The target is a zinc ribbon domain-containing protein from the Bacillus cereus group.

Target sequence: MQEDISLRLSSCMKCGNDDFSDIATHCKKCGTYLYNPCADSDNLCHHVNPPDAYYCELCGSETFLLLESAEQAQMDPADFVAMQLSGV

Starting minibinder sequence: SLRRAEEAIAELEAAVEFYAGASPLFFAVALNRVRREFRGTPEGDILREALREYLERVRSVSPEELHALMILYVEKAIRRLKERRRALQ

This is the structural model for those sequences.
């Protein structure tokens, strides 16, 4: 079952495309999933998190949003979050 | 080893002491960091199993109960680590 559309990102985390149909689950430009699941390294937690969450509300693992954002910034995830909190 | 079991106990007890009264998210993040540190060890296996049990129960509790449930499963993991410590002594 697909998650509540309110949990869908408003723009693609990989390419920034924001043109989605009501039924879209993947970006039509790059194919990236439009929801923000937990990226638990033990593959136990698959919770779909709020679209602005960097850490999973159930288990505290990184989310796919955090991992993609940090990868694009070429930073470790923790350093990326610290940068966001400092306002730079 | 005995040292690794002692370290895991100390880190979990610190997480409870310092983060259990904080937001549920901060506590969850602190626990994930401990679990990652011990990944691949017998201590990490105990933590992974506690996470699995917690996640199975999360579906049967209200959102308001999640933090208390998390504390219960961390305390269970600590008991199991103390049993392991005794077995290694």
């Amino acid at each position: 079952m697909q998650e509540d559309i309110s949990l869908r990102l408003s723009s693609c985390m990989k390419c920034g495309n924001d043109d989605f149909s009501d039924i879209a689950t993947h970006c039509k430009k790059c194919g990236t999933y439009l929801y923000n699941p937990c990226a638990d390294s033990d593959n136990l937690c698959h919770h779909v998190n709020p679209p602005d969450a960097y850490y999973c509300e159930l288990c505290g693992s990184e989310t796919f949003l955090l991992l993609e954002s940090a990868e694009q910034a070429q930073m470790d995830p923790a350093d990326f979050v610290a940068m966001q909190l400092s306002g730079v | 080893s005995l040292r690794r079991a002692e370290e895991a106990i100390a880190e979990l007890e610190a997480a409870v002491e310092f983060y259990a009264g904080a937001s549920p998210l901060f506590f969850a993040v602190a626990l994930n960091r401990v679990r990652r540190e011990f990944r691949g060890t017998p201590e990490g296996d105990i933590l992974r199993e506690a996470l699995r049990e917690y996640l199975e129960r999360v579906r049967s509790v209200s959102p308001e109960e999640l933090h208390a449930l998390m504390i219960l499963y961390v305390e269970k993991a600590i008991r199991r680590l103390k049993e392991r410590r005794r077995a290694l002594q």

Every structure described here, and every conclusion about binding, comes from computational prediction rather than measurement.

The Y54V variant's predicted affinity for the target falls sharply relative to the starting design, which serves as the first baseline. Tyr54, on the binder's third helix, forms a hydrogen bond with the backbone of target Leu58. Valine has neither the hydroxyl group nor the reach of tyrosine, and the variant cannot be placed on the target with confidence. The loss of the bond, of the ring's bulk, or of both may be responsible. Tyr54 is retained.

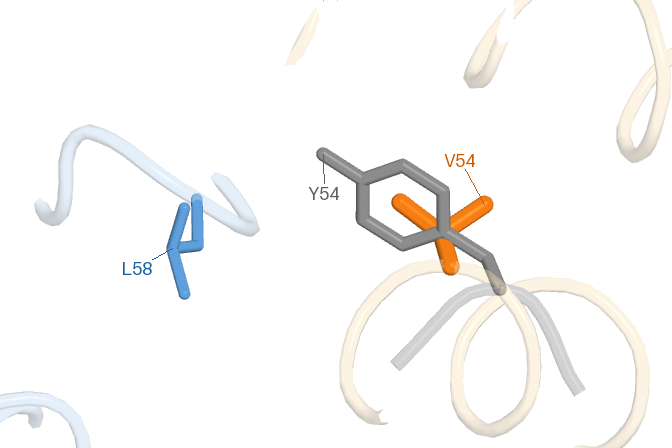
Y54V is overlaid on the baseline complex near target Leu58, with the old side chain in gray, the new one in orange and the target in blue. Each close-up shows one of several predicted models, with close polar atoms joined by dashes; the text counts only contacts that most of the models share.

For M70R, the prediction is that binding improves. Met70, on the binder's fourth helix, only grazes target Leu58, whereas arginine forms hydrogen bonds with the backbone of both Glu57 and Leu58. Its long side chain ends in a group rich in hydrogen-bond donors, which probably suits the carbonyl oxygens of this target loop in a way that methionine cannot. This variant becomes the baseline.

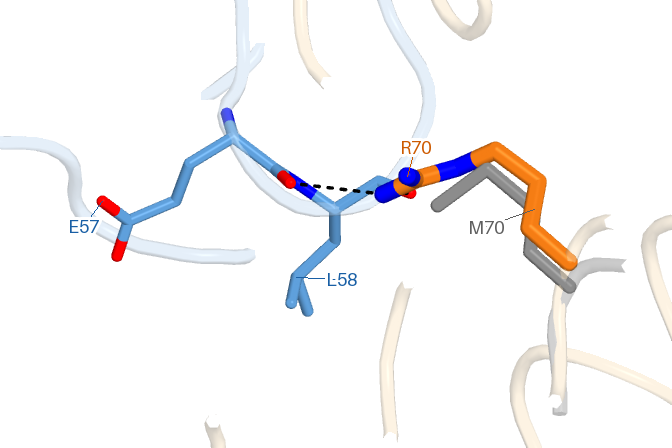
M70R is shown with target Glu57 and Leu58.

The A22S/L66W/E75L/A87L variant is predicted to bind more tightly than the baseline. Of the mutated binder positions, only 66, on the fourth helix, makes sustained contact with the target. Leucine there rests against target Leu58, and the broader tryptophan ring covers Glu57 as well. Elsewhere, binder Arg48 loses its salt bridge and backbone hydrogen bond to target Asp42, and binder Leu51 loses its packing against target Leu44. The added aromatic surface plausibly outweighs these losses, although the mutations arrive together and none can be credited alone. All four are carried forward.

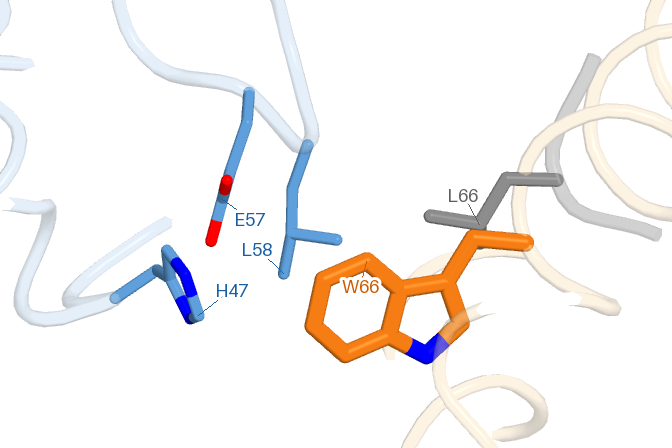
L66W is shown with target His47, Glu57 and Leu58.

When F26V/R57E/R59K is applied, the modelled association with the target strengthens. Binder position 26 lies on the second helix and positions 57 and 59 on the third, and none engages the target consistently before or after mutation. The contacts therefore do not explain the gain, which might arise indirectly from the binder's internal packing or charge distribution. The three mutations join the baseline.

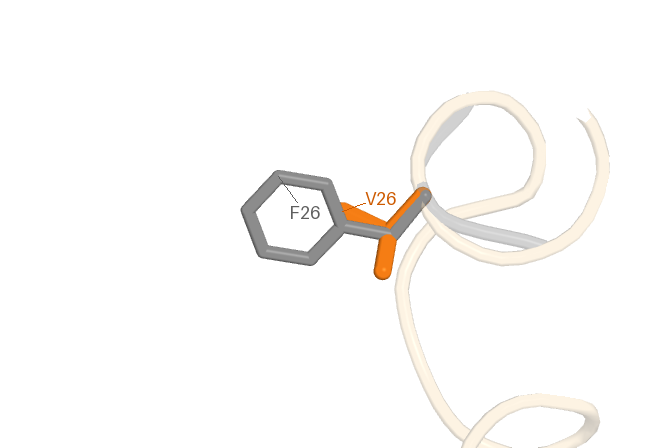
F26V is shown with no target residue close enough to be drawn.

The P63E/W66L/L75E variant's predicted affinity decreases. In the current baseline, binder Trp66 lies against target His47, Glu57 and Leu58, while the restored leucine merely brushes Leu58. Binder Arg70, one helical turn away, also loses its hydrogen bond to the Leu58 backbone. Positions 63 and 75, on the same helix, have no lasting contact with the target in either form. Removal of the ring is thus the likeliest cause, though it is not isolated here, and the baseline stands.

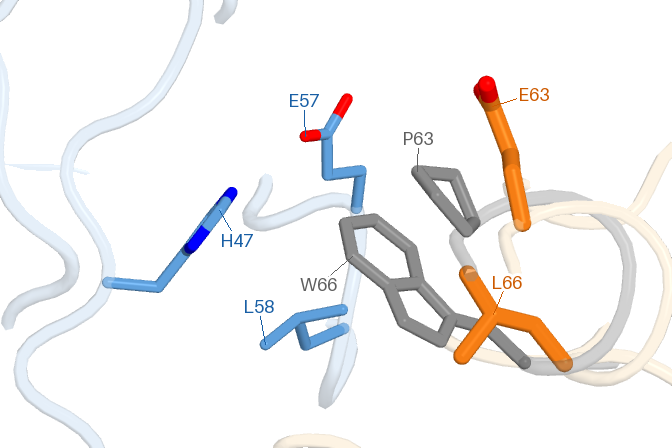
W66L and P63E are shown with target His47, Glu57 and Leu58.

With A28V, computed binding goes down. Ala28, on the binder's second helix, sits in light contact with target Cys56, Leu58, Cys59 and Gly60. Valine presses more firmly on Cys59 and Gly60, but other interactions lapse: binder Asn32 no longer packs against target Ser61, Trp66 leaves target His47, and Arg70 loses its bond to the target's Leu58 backbone. The branched side chain seems to act as a wedge, gaining local contact at the expense of the wider fit. Alanine is kept.

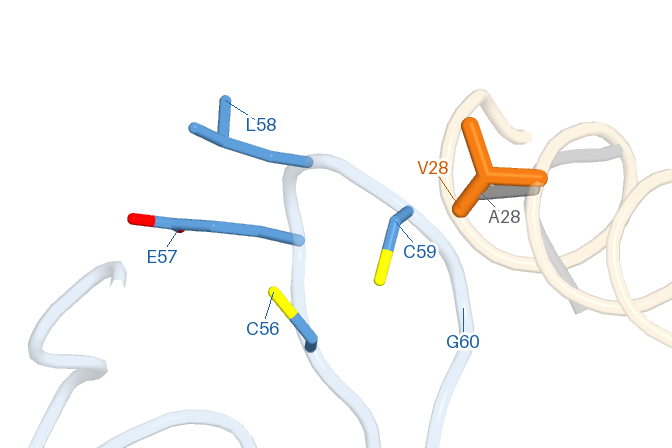
A28V is shown with the target segment from Cys56 to Gly60.

The R35Q/R36I/R39F/L55M variant is expected to bind far less tightly than the baseline, and it yields no reliable model of the complex. The three arginines, on the binder's second helix and the following loop, normally face acidic residues. Arg35 forms salt bridges with target Asp40 and Asp42 and a hydrogen bond with Ser61. Arg36 pairs with target Glu62, and Arg39 pairs with Asp42 while bonding to the Ser41 backbone. Their replacements are all uncharged, which probably accounts for much of the decline. Methionine may also disturb the fit of binder Leu55 against target Leu44, Cys45 and Leu58. The variant is set aside.

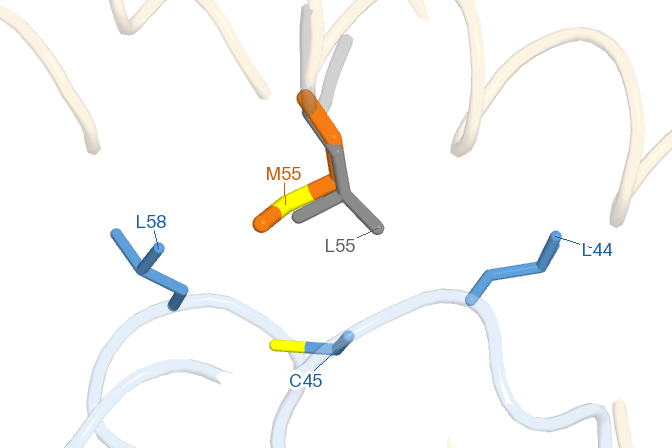
L55M is overlaid on the baseline complex near target Leu44, Cys45 and Leu58.

When E7R is introduced, the predicted strength of binding persists essentially unchanged. Position 7, on the binder's first helix, stays clear of the target with either charge. Binder Leu51 gains contact with target Cys59, while Tyr54 loses its hydrogen bond to the target's Leu58 backbone. That this bond can lapse without evident cost suggests that tyrosine contributes more than its hydroxyl group, although the new contact may compensate. The baseline keeps Glu7.

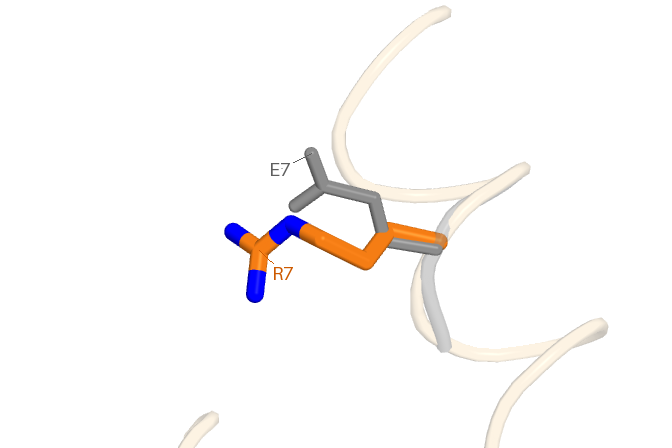
E7R is shown with no target residue within drawing range.

The R4T variant's modelled affinity is maintained. This position also belongs to the binder's first helix, and neither arginine nor the smaller, neutral threonine makes regular contact with the target. A charge away from the interface appears to matter little here, and the mutation is not adopted.

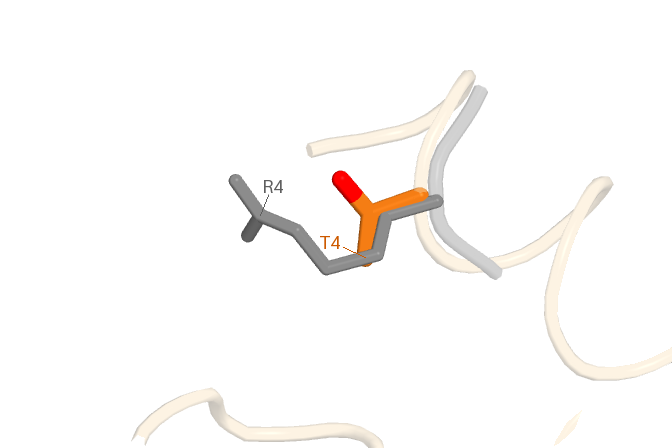
R4T is shown with no target residue near enough to appear.

For V29Y/N32E/R48S/R70F, predicted binding drops steeply, and no dependable bound arrangement emerges. In the baseline, binder Val29 fits against target Tyr55 and Gly60, and Asn32 lies over Gly60 and Ser61, forming a hydrogen bond with the serine. Tyrosine may crowd this close approach, while glutamate brings negative charge toward an already acidic surface. Serine is probably too short to replace binder Arg48 against target Asp42 and Leu44, and phenylalanine cannot supply the hydrogen bonds of Arg70. Any of these changes could contribute, and none is kept.

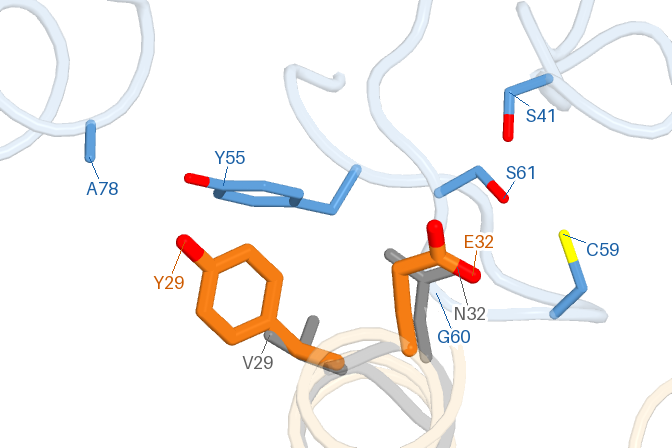
V29Y and N32E are overlaid on the baseline complex near target Ser41, Tyr55, Cys59, Gly60, Ser61 and Ala78.

The W66F variant is predicted to bind less tightly than the baseline. Phenylalanine preserves the contact with target Leu58 but gives up those that tryptophan makes with His47 and Glu57, and binder Asn32 loses its packing against target Ser61. This single mutation shows that aromatic character alone is not enough in the models. The larger, fused ring of tryptophan appears necessary to span the patch, and Trp66 stays.

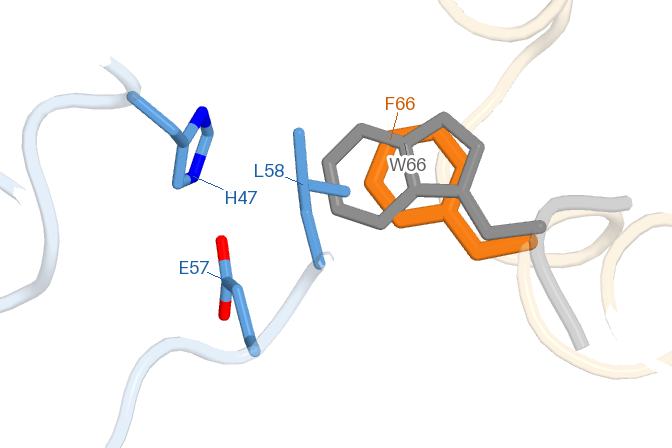
W66F is shown with target His47, Glu57 and Leu58.

When N32R is applied, the computed interaction weakens greatly, leaving the binder's placement uncertain. Asparagine offers a short, neutral amide that lies close to target Gly60 and bonds to Ser61. Arginine can also form hydrogen bonds, but is probably too long for a site where the second helix runs so near the target backbone. Positive charge is evidently not welcome everywhere on this acidic target, and Asn32 is retained.

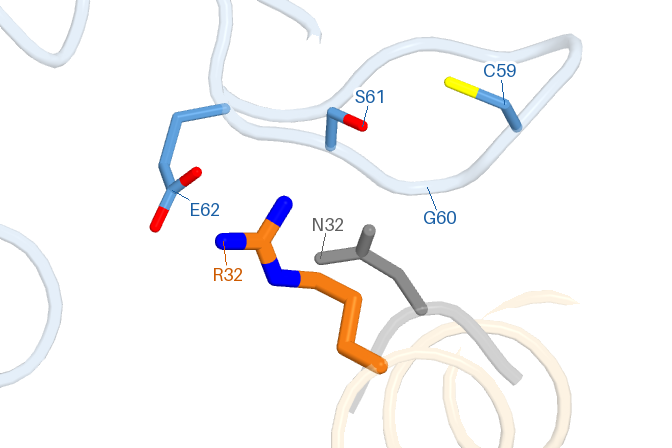
N32R is overlaid on the baseline complex near target Cys59, Gly60, Ser61 and Glu62.

The N32H/Y54Q/R70Y variant's predicted affinity decreases severely, with no credible complex obtained. Each mutation replaces a hydrogen-bonding binder residue: Asn32 engages target Ser61, Tyr54 the Leu58 backbone, and Arg70 the backbone of Glu57 and Leu58. All the replacements can form hydrogen bonds too, which suggests that length and geometry matter as much as polarity. Their individual effects cannot be separated, and the baseline is unchanged.

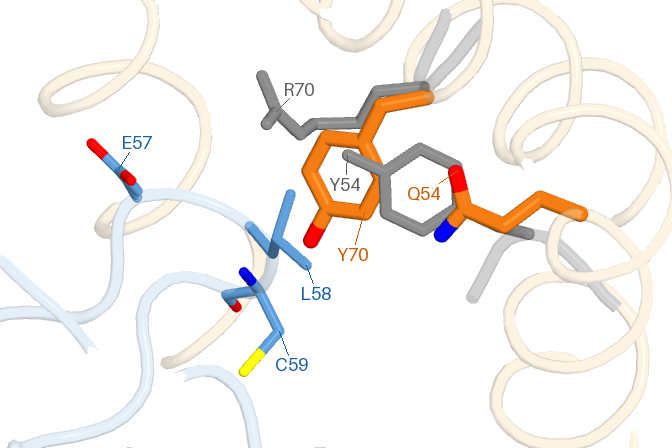
R70Y and Y54Q are overlaid on the baseline complex near target Glu57, Leu58 and Cys59.

With R52M, computed binding is about level. Arg52, on the binder's third helix, leans against target Leu44, and methionine does the same. The contact thus seems to depend on the nonpolar stretch of the side chain rather than its charge. Binder Asn32 and Arg48 lose their packing against target Ser61 and Asp42, respectively, without a clear penalty. Arg52 remains in the baseline.

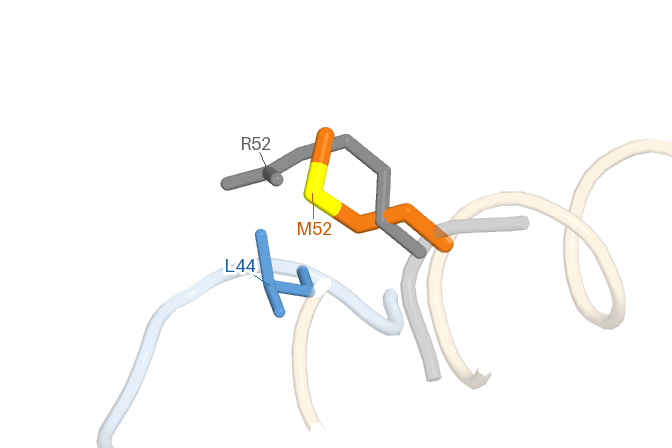
R52M is shown with target Leu44.

The N32R/R39H/L55K variant is expected to bind much more weakly than the baseline, and its position on the target is unresolved. It includes N32R, which is highly unfavorable even alone, so little can be concluded about the other mutations. In principle, histidine is shorter and less reliably charged than binder Arg39, the partner of target Ser41 and Asp42. Lysine puts a charge where binder Leu55 meets the nonpolar surface of target Leu44, Cys45 and Leu58. None is carried forward.

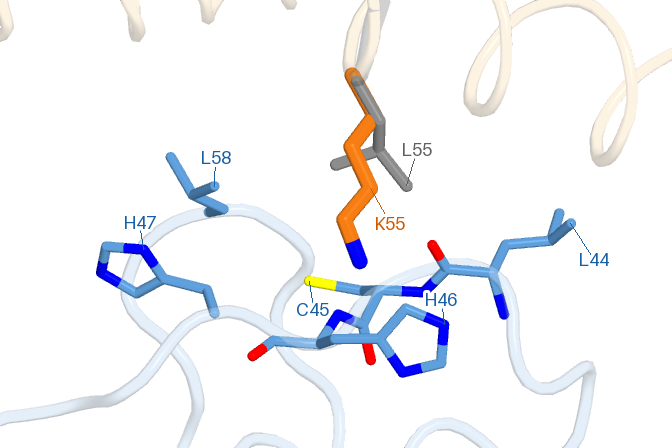
L55K is overlaid on the baseline complex near target Leu44, Cys45, His46, His47 and Leu58.

When V58N is introduced, the predicted association weakens. Binder Val58, on the third helix, makes only glancing contact with target Leu58, and asparagine makes fuller contact with that residue. Closer contact does not bring a benefit here, perhaps because a polar amide gives up water to lie against a hydrophobic side chain without gaining a hydrogen bond to the target. Valine is kept.

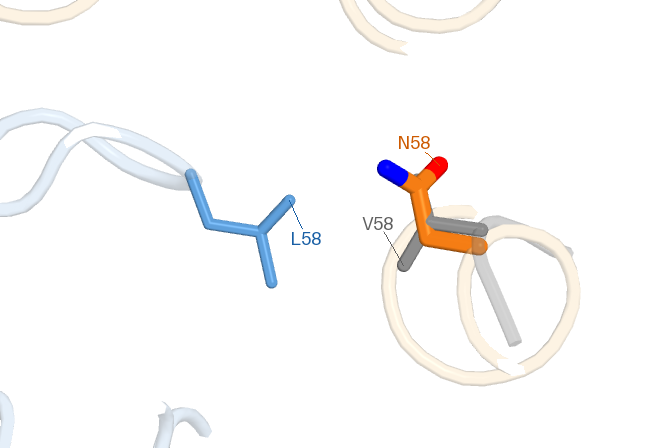
V58N in the binder is shown with target Leu58.

The A28L/R39Y/R70I variant's modelled affinity declines greatly, and no convincing complex is found. Leucine adds bulk at binder position 28, beside target Cys59 and Gly60, where even valine is unfavorable. Tyrosine cannot reproduce the salt bridge from binder Arg39 to target Asp42, and isoleucine removes the donors that Arg70 directs at the target's Glu57 and Leu58 backbone. Crowding and lost polar interactions may act together, and the baseline stands.

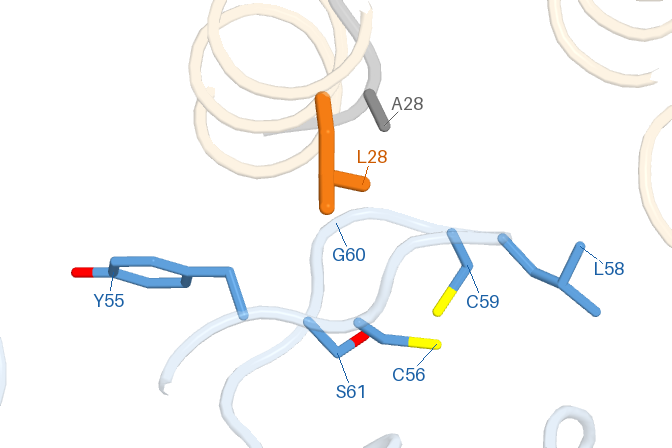
A28L is overlaid on the baseline complex near target Tyr55, Cys56, Leu58, Cys59, Gly60 and Ser61.

For V29E/N32T/R52V/W66Y, predicted binding is down by a wide margin, although a complex can still be modelled. Binder Glu29 keeps contact with target Tyr55 but not Gly60. Thr32 still lies over target Gly60 and Ser61, but bonds to the Cys59 backbone instead of Ser61. Val52 maintains contact with target Leu44, and Tyr66 reaches target Glu57 and Leu58 but not His47. In addition, binder Arg35 loses its hydrogen bond to target Ser61, and Arg39 disengages from target Ser41. Several modest mismatches appear to accumulate, and the variant is not adopted.

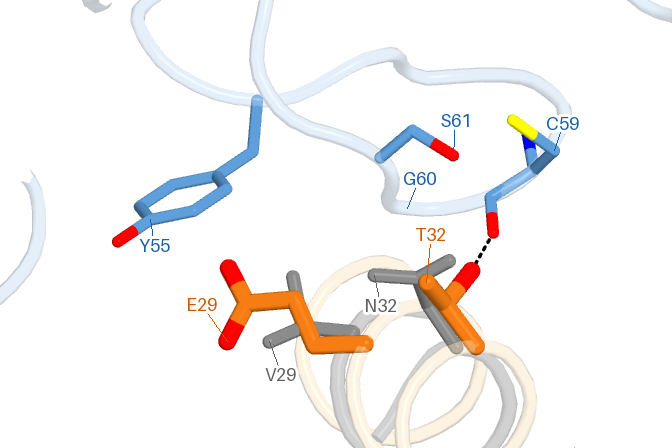
N32T and V29E are shown with target Tyr55, Cys59, Gly60 and Ser61.

The L25Q/N32S/L51F/Y54I variant is predicted to bind far less tightly than the baseline, with no trustworthy placement on the target. Glutamine makes binder position 25 polar where leucine rests against target Tyr55, and serine shortens the reach of position 32 toward target Ser61. Phenylalanine enlarges binder Leu51, which lightly contacts target Leu44 and Cys59. Isoleucine removes the ring and hydroxyl group of Tyr54, echoing the unfavorable Y54V, but the cause cannot be assigned to one mutation. The baseline is retained.

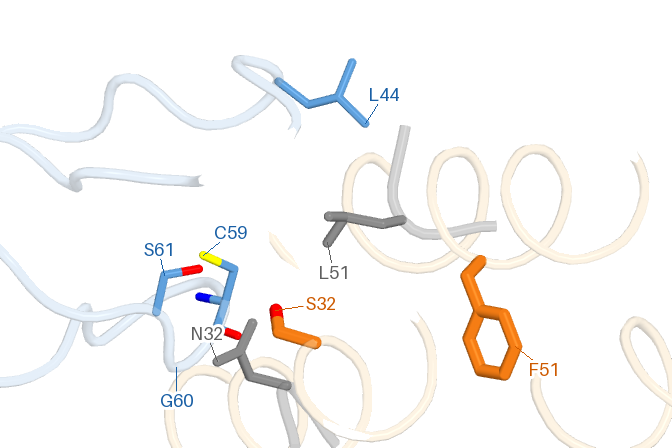
N32S and L51F are overlaid on the baseline complex near target Leu44, Cys59, Gly60 and Ser61.

The best design overall carries A22S/F26V/R57E/R59K/L66W/M70R/E75L/A87L. It has a confidently modelled interface and is predicted to bind far more strongly than the starting design.

Final sequence: SLRRAEEAIAELEAAVEFYAGSSPLVFAVALNRVRREFRGTPEGDILREALREYLEEVKSVSPEEWHALRILYVLKAIRRLKERRRLLQ

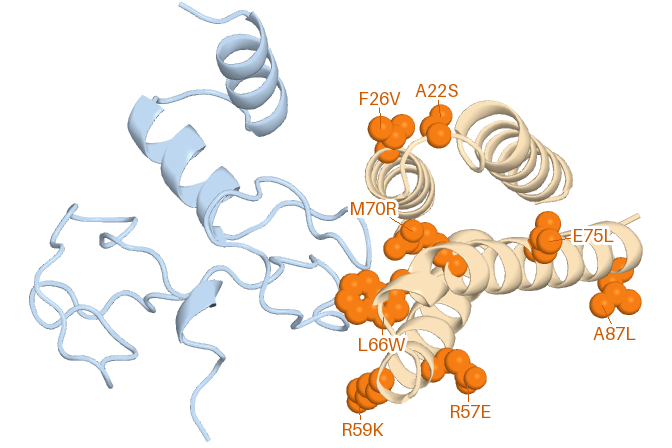
The final complex is shown with the target in pale blue, the binder in pale orange and the side chains that differ from the start as orange spheres.

The predictions favor a binder that meets the target's loops with a different chemistry at each patch. Binder arginines at 35, 36 and 39 complement target Asp40, Asp42 and Glu62, although they are only ever mutated alongside other residues. Nonpolar Leu25 and Val29 cover target Tyr55, while Leu55 and the side chains at 48 and 52 surround target Leu44, with methionine serving about as well as arginine at 52. Around target Glu57 and Leu58, the models prefer tyrosine at binder position 54, arginine at 70 for backbone hydrogen bonds, and tryptophan at 66, whose ring extends to target His47. Where the binder approaches target Cys59, Gly60 and Ser61, they favor compact residues: alanine at 28 and asparagine at 32.

The predictions argue against added bulk at binder positions 28 and 32, smaller side chains at 54 and 66, and a polar residue at 58 facing the target's leucine. Less directly, they discourage removing the positive charges opposite the acidic patch. This target appears to reward side chains whose size and polarity match the local surface, more than it rewards additional contact for its own sake.